# Mutating a minibinder against a Nitrosopumilus output domain-containing protein

The target is the Nitrosopumilus output domain-containing protein from Nitrososphaerota, possibly a single domain of it.

Target sequence: MISDSQENIRKALISFVVERVLLDVGKLALDDVGDRLYKKYRCYFSDCYEHPEYLREILYEIFGDGYNSITAKIQKRLADLQEEKPIAGFLKVLCS

Starting binder: MNPRVKFALKAFRFLQSQFLDSGSSEASIYFLKKLIKNADNEKAQAEIAEEMRKAGFSRSSIVFLKQLAESMTPEEAEEFLKELDR

In silico complex, binder last:
């Protein structure tokens, strides 16, 4: 099945933002999240767009109650894009 | 304007807003244009990606720009570039 080209842009955009926020925390944090996404779900950062609940669970595993600061940073970077319903939907799940 | 081009422009402007300086923003335009012009040349795409890595672009930035270039038909890319230059 061929993905919608705009879906592919949204996947790449979400991956970019998630990776950028985690890199700002630290390279080790970025690698840890990536490793756990793959080991637990066979997923990459680009799959977080379709599975924000996986990302939320991994962030909670690593950062505990601090995961809210990470998801808040992701939400802040995407704030101007929230009028796009798929982006708003991603954030709703991620930040729940 | 074509809604697909409108979204592509919004996504690209978003990427530009994430850069720390205007040099990286201008480089993103340069590389995107090269990716668009070489959309069906896999060897050129690989060479452009390597240039981006050497210029300091992150892996996710490179993937993002490649996806933008690949997402548009030649007609849509023409419209996109016209709007980008306005």

All structures here are computed, and each outcome is judged from a modelled interface rather than measured.

## Round 1: R4D and S71A

Together, R4D and S71A are predicted to be beneficial, and this variant becomes the current lead. In binder helix 1, Arg4 hydrogen-bonds to target Ser5, whereas Asp4 rests against that serine and bonds to target Gln6. In helix 4, Ala71 retains the contact with target Ile9 and adds a backbone hydrogen bond to Ser5. Either mutation could be responsible.

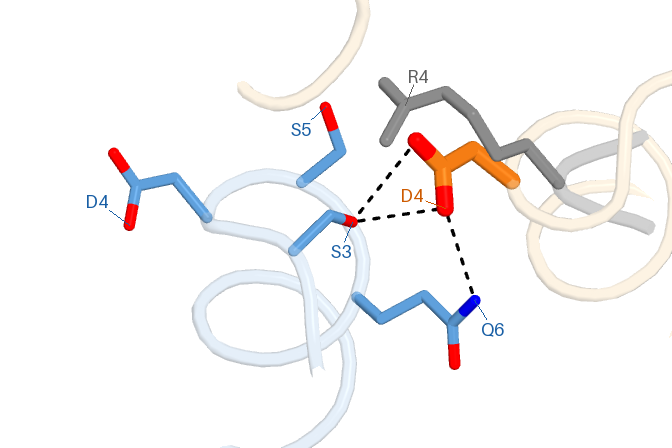
R4D beside target Ser5 and Gln6, with the old side chain gray, the new one orange and target residues blue. Here and below, any dashes link polar atoms that lie close in one sampled model; the text follows the consensus of the predictions, so the two can differ.

## Round 2: F7A

F7A is predicted to be deleterious. Phe7 in binder helix 1 touches target Gln6, Ile9, Arg10, Leu13 and Glu84. Alanine holds none of these contacts, and the binder docks differently, suggesting that the broad ring anchors this helix.

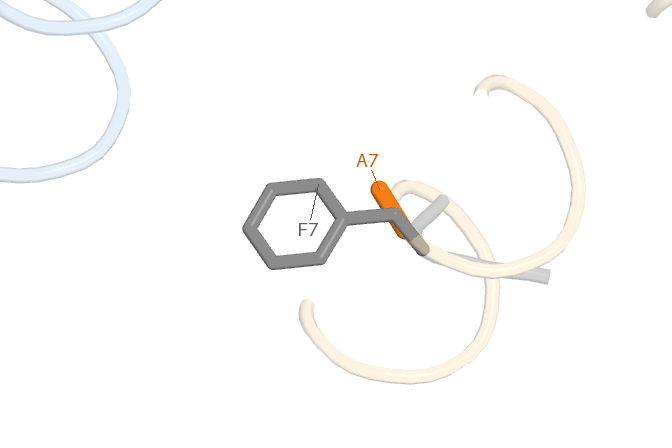
F7A, with the old binder superimposed on the new pose and no target residue close enough to draw.

## Round 3: F64L and Q67N

The prediction for F64L with Q67N, both in helix 4, is deleterious. Binder Leu64 still meets target Ala12 and Leu13 but loses Phe16. Binder position 67 trades packing against Ala12 for a hydrogen bond to the target's Asn8 backbone. Lost packing may outweigh the new bond, though neither mutation is isolated.

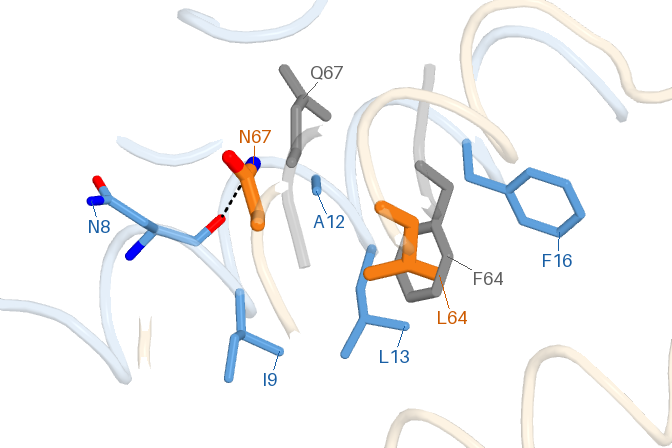
F64L and Q67N near target Asn8, Ala12, Leu13 and Phe16.

## Round 4: Q67L

Q67L alone is predicted to be strongly deleterious. Leucine meets target Ala12 just as glutamine does, but binder Phe7 loses target Leu13, and binder Phe64 loses target Phe16. A polar amide may suit this site better, although the contacts hardly explain so large a penalty.

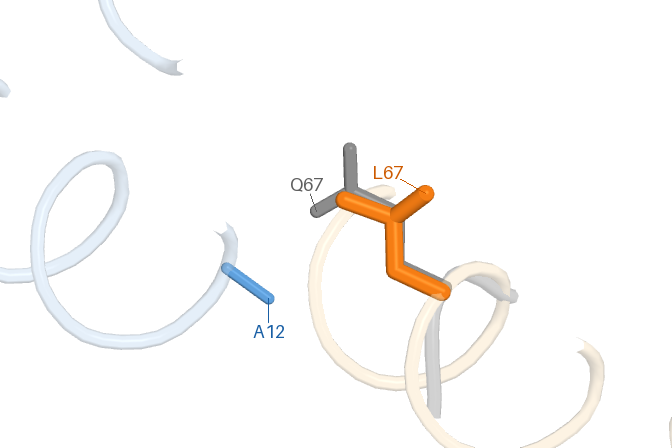
Q67L next to target Ala12.

## Round 5: S60L and A71E

Combining S60L and A71E is predicted to be neutral, so the current lead stays. In helix 4, Leu60 extends serine's contact with target Phe16 to Glu19 and Arg20, while Glu71 hydrogen-bonds to target Asn8 in place of the backbone bond to Ser5. Helix 1 loses packing against target Ser5 and Leu13, perhaps offsetting these gains.

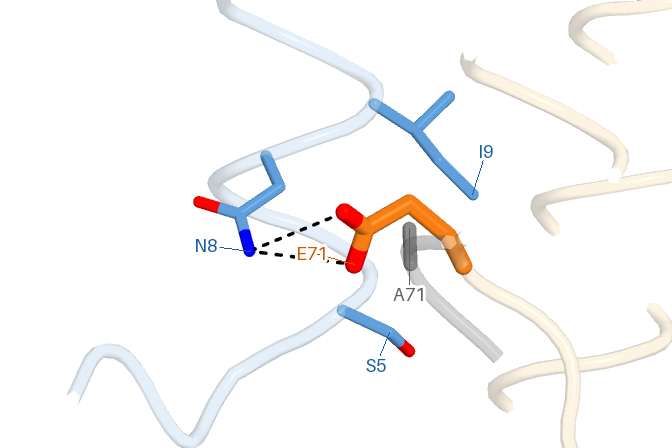
A71E among target Ser5, Asn8 and Ile9.

## Round 6: L65M and A71S

L65M plus A71S comes out as deleterious in the prediction. Binder position 65, in helix 4, has no lasting target contact with either side chain. Ser71 lies against target Ser5 and Ile9 without alanine's backbone hydrogen bond, and binder Phe7 and Ala11 lose target Leu13. Any effect of the methionine is probably indirect.

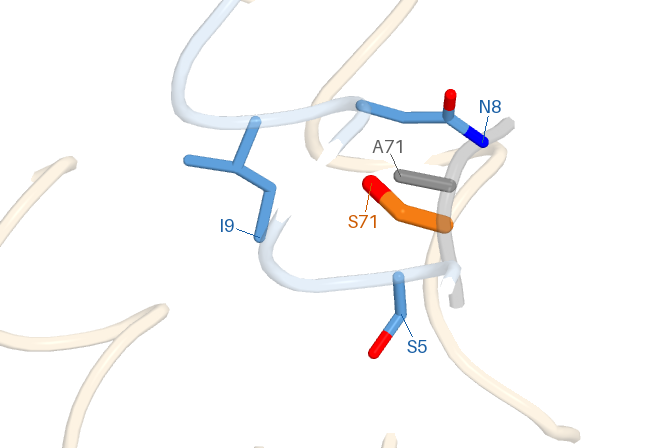
A71S with target Ser5, Asn8 and Ile9.

## Round 7: N2S and T73S

The loop mutations N2S and T73S are predicted to be deleterious. Binder Asn2 has no persistent target partner, Thr73 only grazes target Ser5, and neither serine engages the target. Binder Phe7 again loses target Leu13, but the contacts offer no clear explanation.

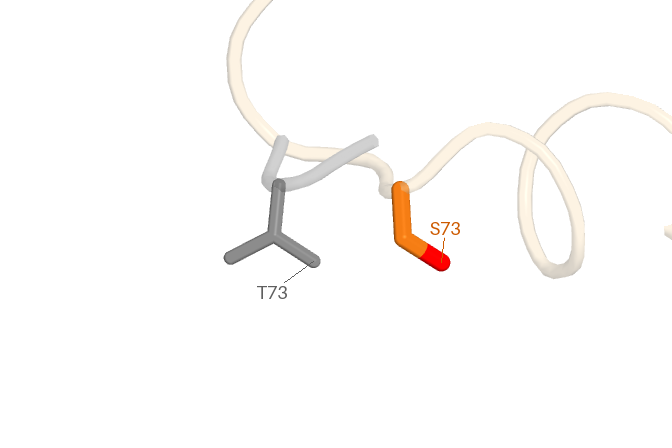
T73S, with no target residue near enough to draw.

## Round 8: L68S

A strongly deleterious effect is predicted for L68S. Leu68 in binder helix 4 sits against target Ile9, a contact that the small, polar serine gives up. Contacts gained elsewhere apparently cannot replace this hydrophobic pairing.

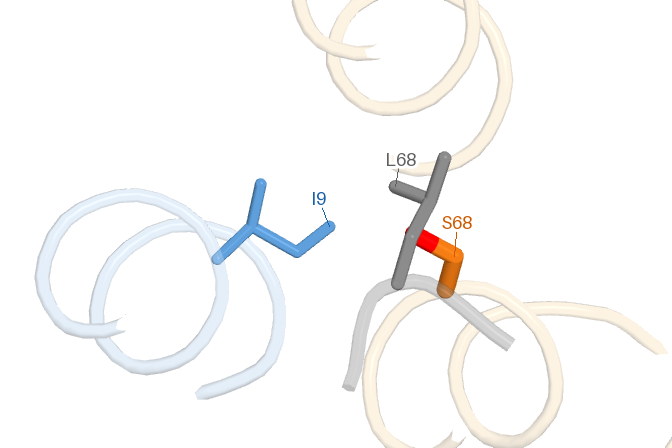
L68S opposite target Ile9.

## Round 9: F14I

F14I is predicted to be beneficial and joins the current lead. In helix 1, Phe14 spans target Leu13, Val17, Arg77 and Leu81, while isoleucine keeps only Leu13. However, binder Phe7 now reaches Leu81, and binder Gln18 hydrogen-bonds to the Arg77 backbone. A more compact hydrophobic residue may let its neighbours settle closer.

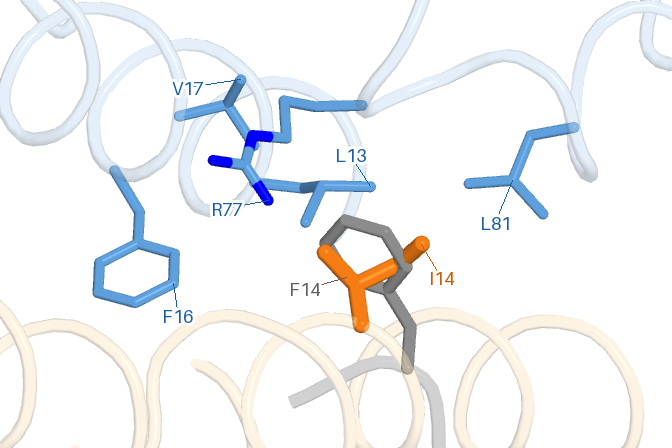
F14I amid target Leu13, Val17, Arg77 and Leu81.

## Round 10: A77R

A77R is predicted to be neutral and is not kept. Neither alanine nor arginine at this position in binder helix 5 makes a stable target contact, which fits the lack of change.

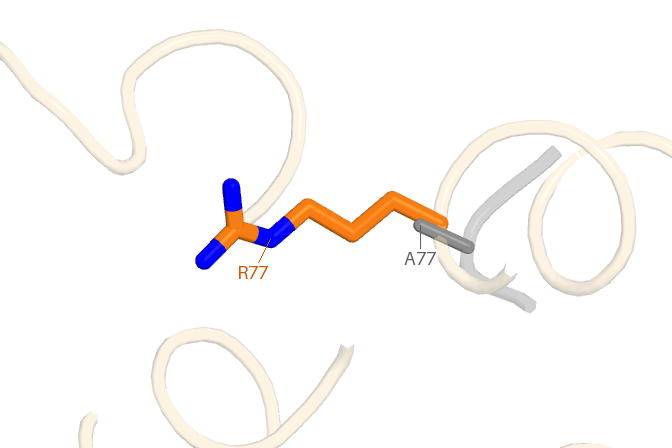
A77R, with no target residue within drawing distance.

## Round 11: D4T and D21W

Pairing D4T with D21W has a neutral predicted effect, leaving the current lead unchanged. Binder Thr4 touches target Gln6 but lacks aspartate's hydrogen bonds to it and to Ser3. In a binder loop, Trp21 exchanges a salt bridge with target Arg20 for contact with target Phe16. New packing may balance the lost polar interactions.

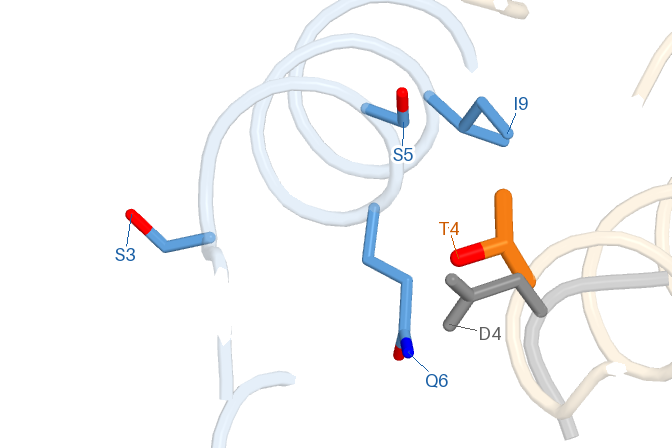
D4T near target Ser3, Ser5, Gln6 and Ile9.

## Round 12: I14Q and M72S

I14Q and M72S are jointly predicted to be strongly deleterious. In the current lead, Ile14 meets target Leu13, and loop residue Met72 just brushes target Ser5. The variant cannot be placed reliably, so its contacts are unknown. An amide facing a hydrophobic patch is a plausible cause, but M72S may contribute.

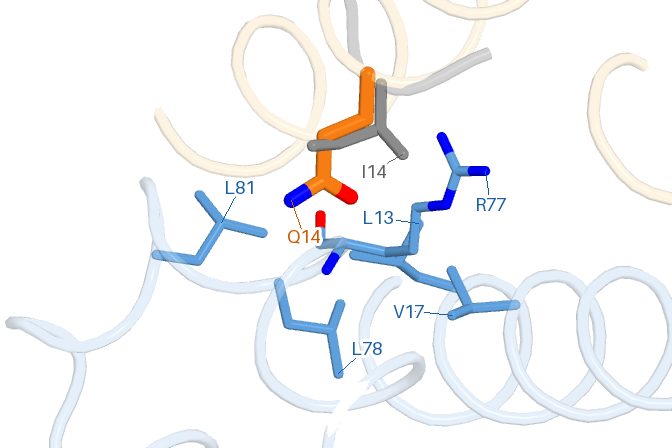
I14Q, overlaid on the earlier design's pose, near target Leu13, Val17, Leu78 and Leu81.

## Round 13: A71S

On its own, A71S is predicted to be neutral, and alanine stays. Serine preserves the backbone hydrogen bond to target Ser5 and the contact with Ile9, losing only Asn8. This hints that R4D mattered more in round 1, and L65M in round 6, though the binder has since changed.

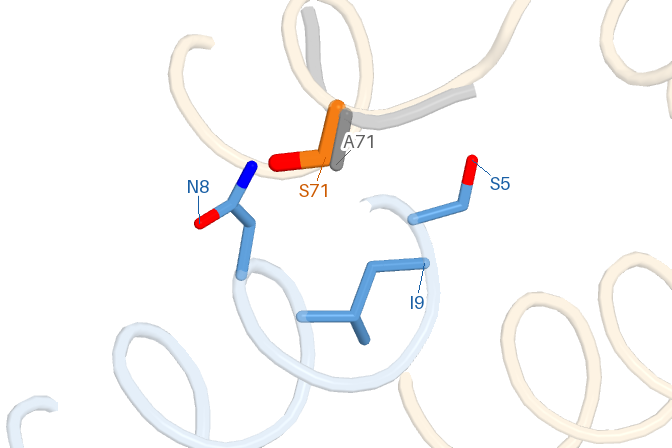
A71S alongside target Ser5, Asn8 and Ile9.

## Round 14: A71P

The prediction for A71P is deleterious. Proline contacts target Met1 and Ser5, but alanine's backbone hydrogen bond and its packing against target Asn8 and Ile9 disappear as the binder shifts. With its rigid ring and no backbone NH, proline may distort the end of helix 4.

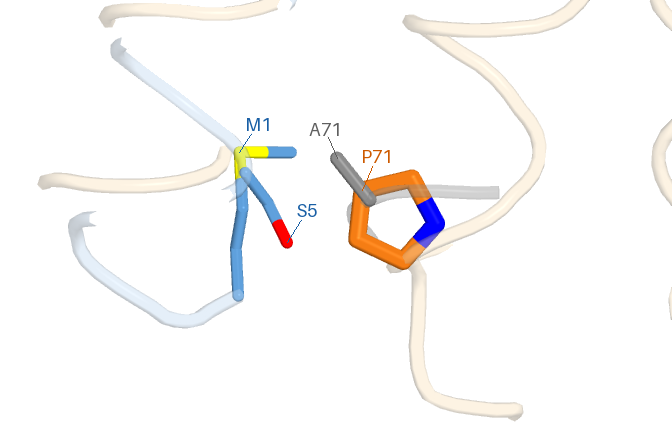
A71P near target Met1 and Ser5, with the old binder superimposed on the new pose.

## Round 15: Q18Y and F64L

Q18Y with F64L is predicted to be beneficial, and both carry forward. Tyr18 in binder helix 1 keeps a hydrogen bond to target Arg77, though not to its backbone, and adds packing against target Phe16 and Arg20. Binder Leu64 retains target Ala12, Leu13 and, unlike in round 3, Phe16. The binder also shifts, bringing its Ile14 against target Leu78, so the gain may reflect a better overall fit.

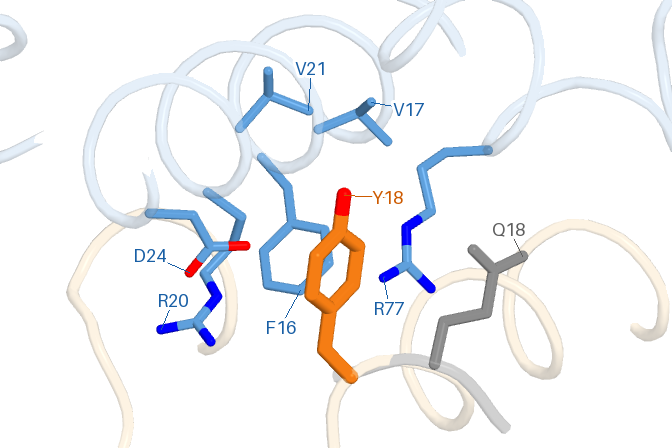
Q18Y facing target Phe16, Arg20 and Arg77.

## Round 16: I14Y and S61T

Introducing I14Y and S61T is predicted to be strongly deleterious. Binder Ile14 now nestles among target Leu13, Leu78 and Leu81, whereas tyrosine merely skims target Arg77. In helix 4, Thr61 nearly loses serine's contact with target Phe16. Tyrosine may be too bulky and polar for the leucine cluster, but the two effects are not separated.

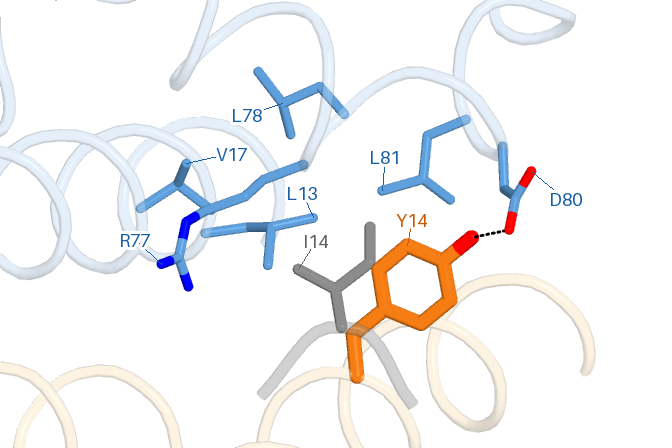
I14Y beside target Leu13, Arg77, Leu78 and Leu81.

## Round 17: Y18A and S25Q

A beneficial effect is predicted for Y18A with S25Q, and both enter the current lead. Binder Ala18 still touches target Phe16 and Arg20 but gives up Arg77, while binder Phe7 regains target Glu84. Position 25, in helix 2, has no regular target contact before or after. Tyrosine's hydrogen bond seems dispensable, although the source of the gain is unclear.

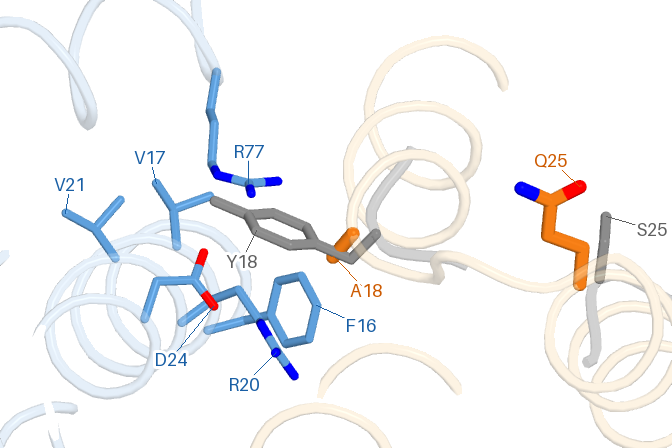
Y18A and S25Q, shown with target Phe16, Arg20 and Arg77.

## Round 18: L15F and S60V

L15F and S60V together are predicted to be neutral and are not retained. In helix 1, Phe15 meets target Phe16 as leucine does. Binder Val60 keeps Phe16 and adds target Ser15, but binder Ser61 loses Phe16. Extra bulk here seems mainly to redistribute contacts.

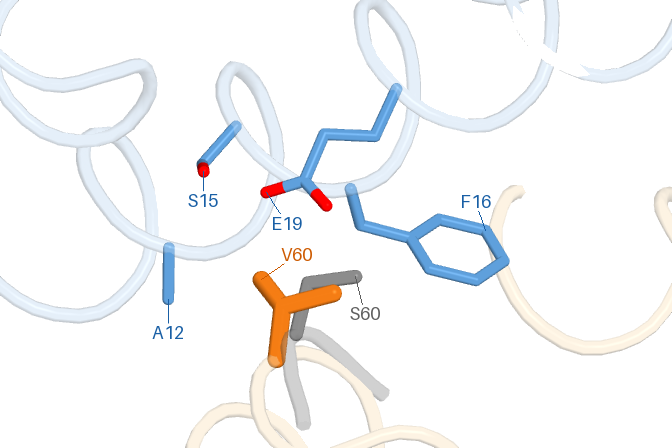
S60V near target Ala12, Ser15, Phe16 and Glu19.

## The final design and what the target wants

The best design comes from round 17. It carries R4D, F14I, Q18A, S25Q, F64L and S71A, has a confidently modelled interface, and is predicted to be far better than the start.

Final binder: MNPDVKFALKAFRILQSAFLDSGSQEASIYFLKKLIKNADNEKAQAEIAEEMRKAGFSRSSIVLLKQLAEAMTPEEAEEFLKELDR

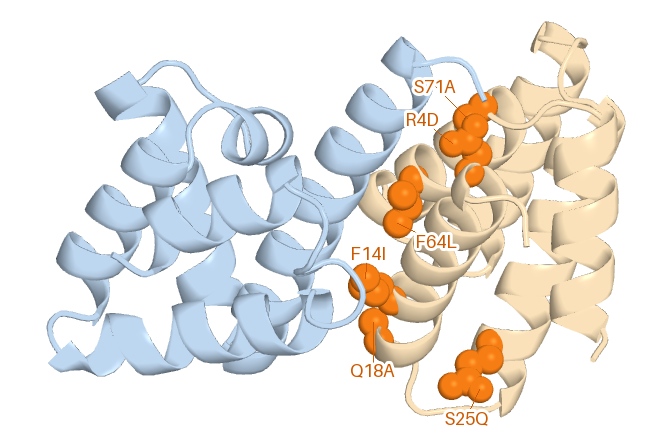
The final complex, with the target pale blue, the binder pale orange and side chains that differ from the start as orange spheres.

The predictions favor a largely hydrophobic face on binder helices 1 and 4, covering target Ile9, Ala12, Leu13, Phe16, Leu78 and Leu81. On the binder, that means a broad ring at position 7, a compact aliphatic residue at 14 and leucine at 68, each supported by a single mutation. Leucine at 64 and alanine at 18 also fit, though their evidence comes from paired mutations.

Around this core, the models favor binder Asp4, which hydrogen-bonds to target Gln6 and the Met1 backbone, and glutamine at binder position 67. Alanine and serine both suit position 71.

The predictions argue against shrinking binder Phe7 or Leu68, placing leucine at 67 or proline at 71, and probably glutamine or tyrosine at 14. Added bulk at binder positions 15, 21 and 60 brings no predicted gain in the combinations tried.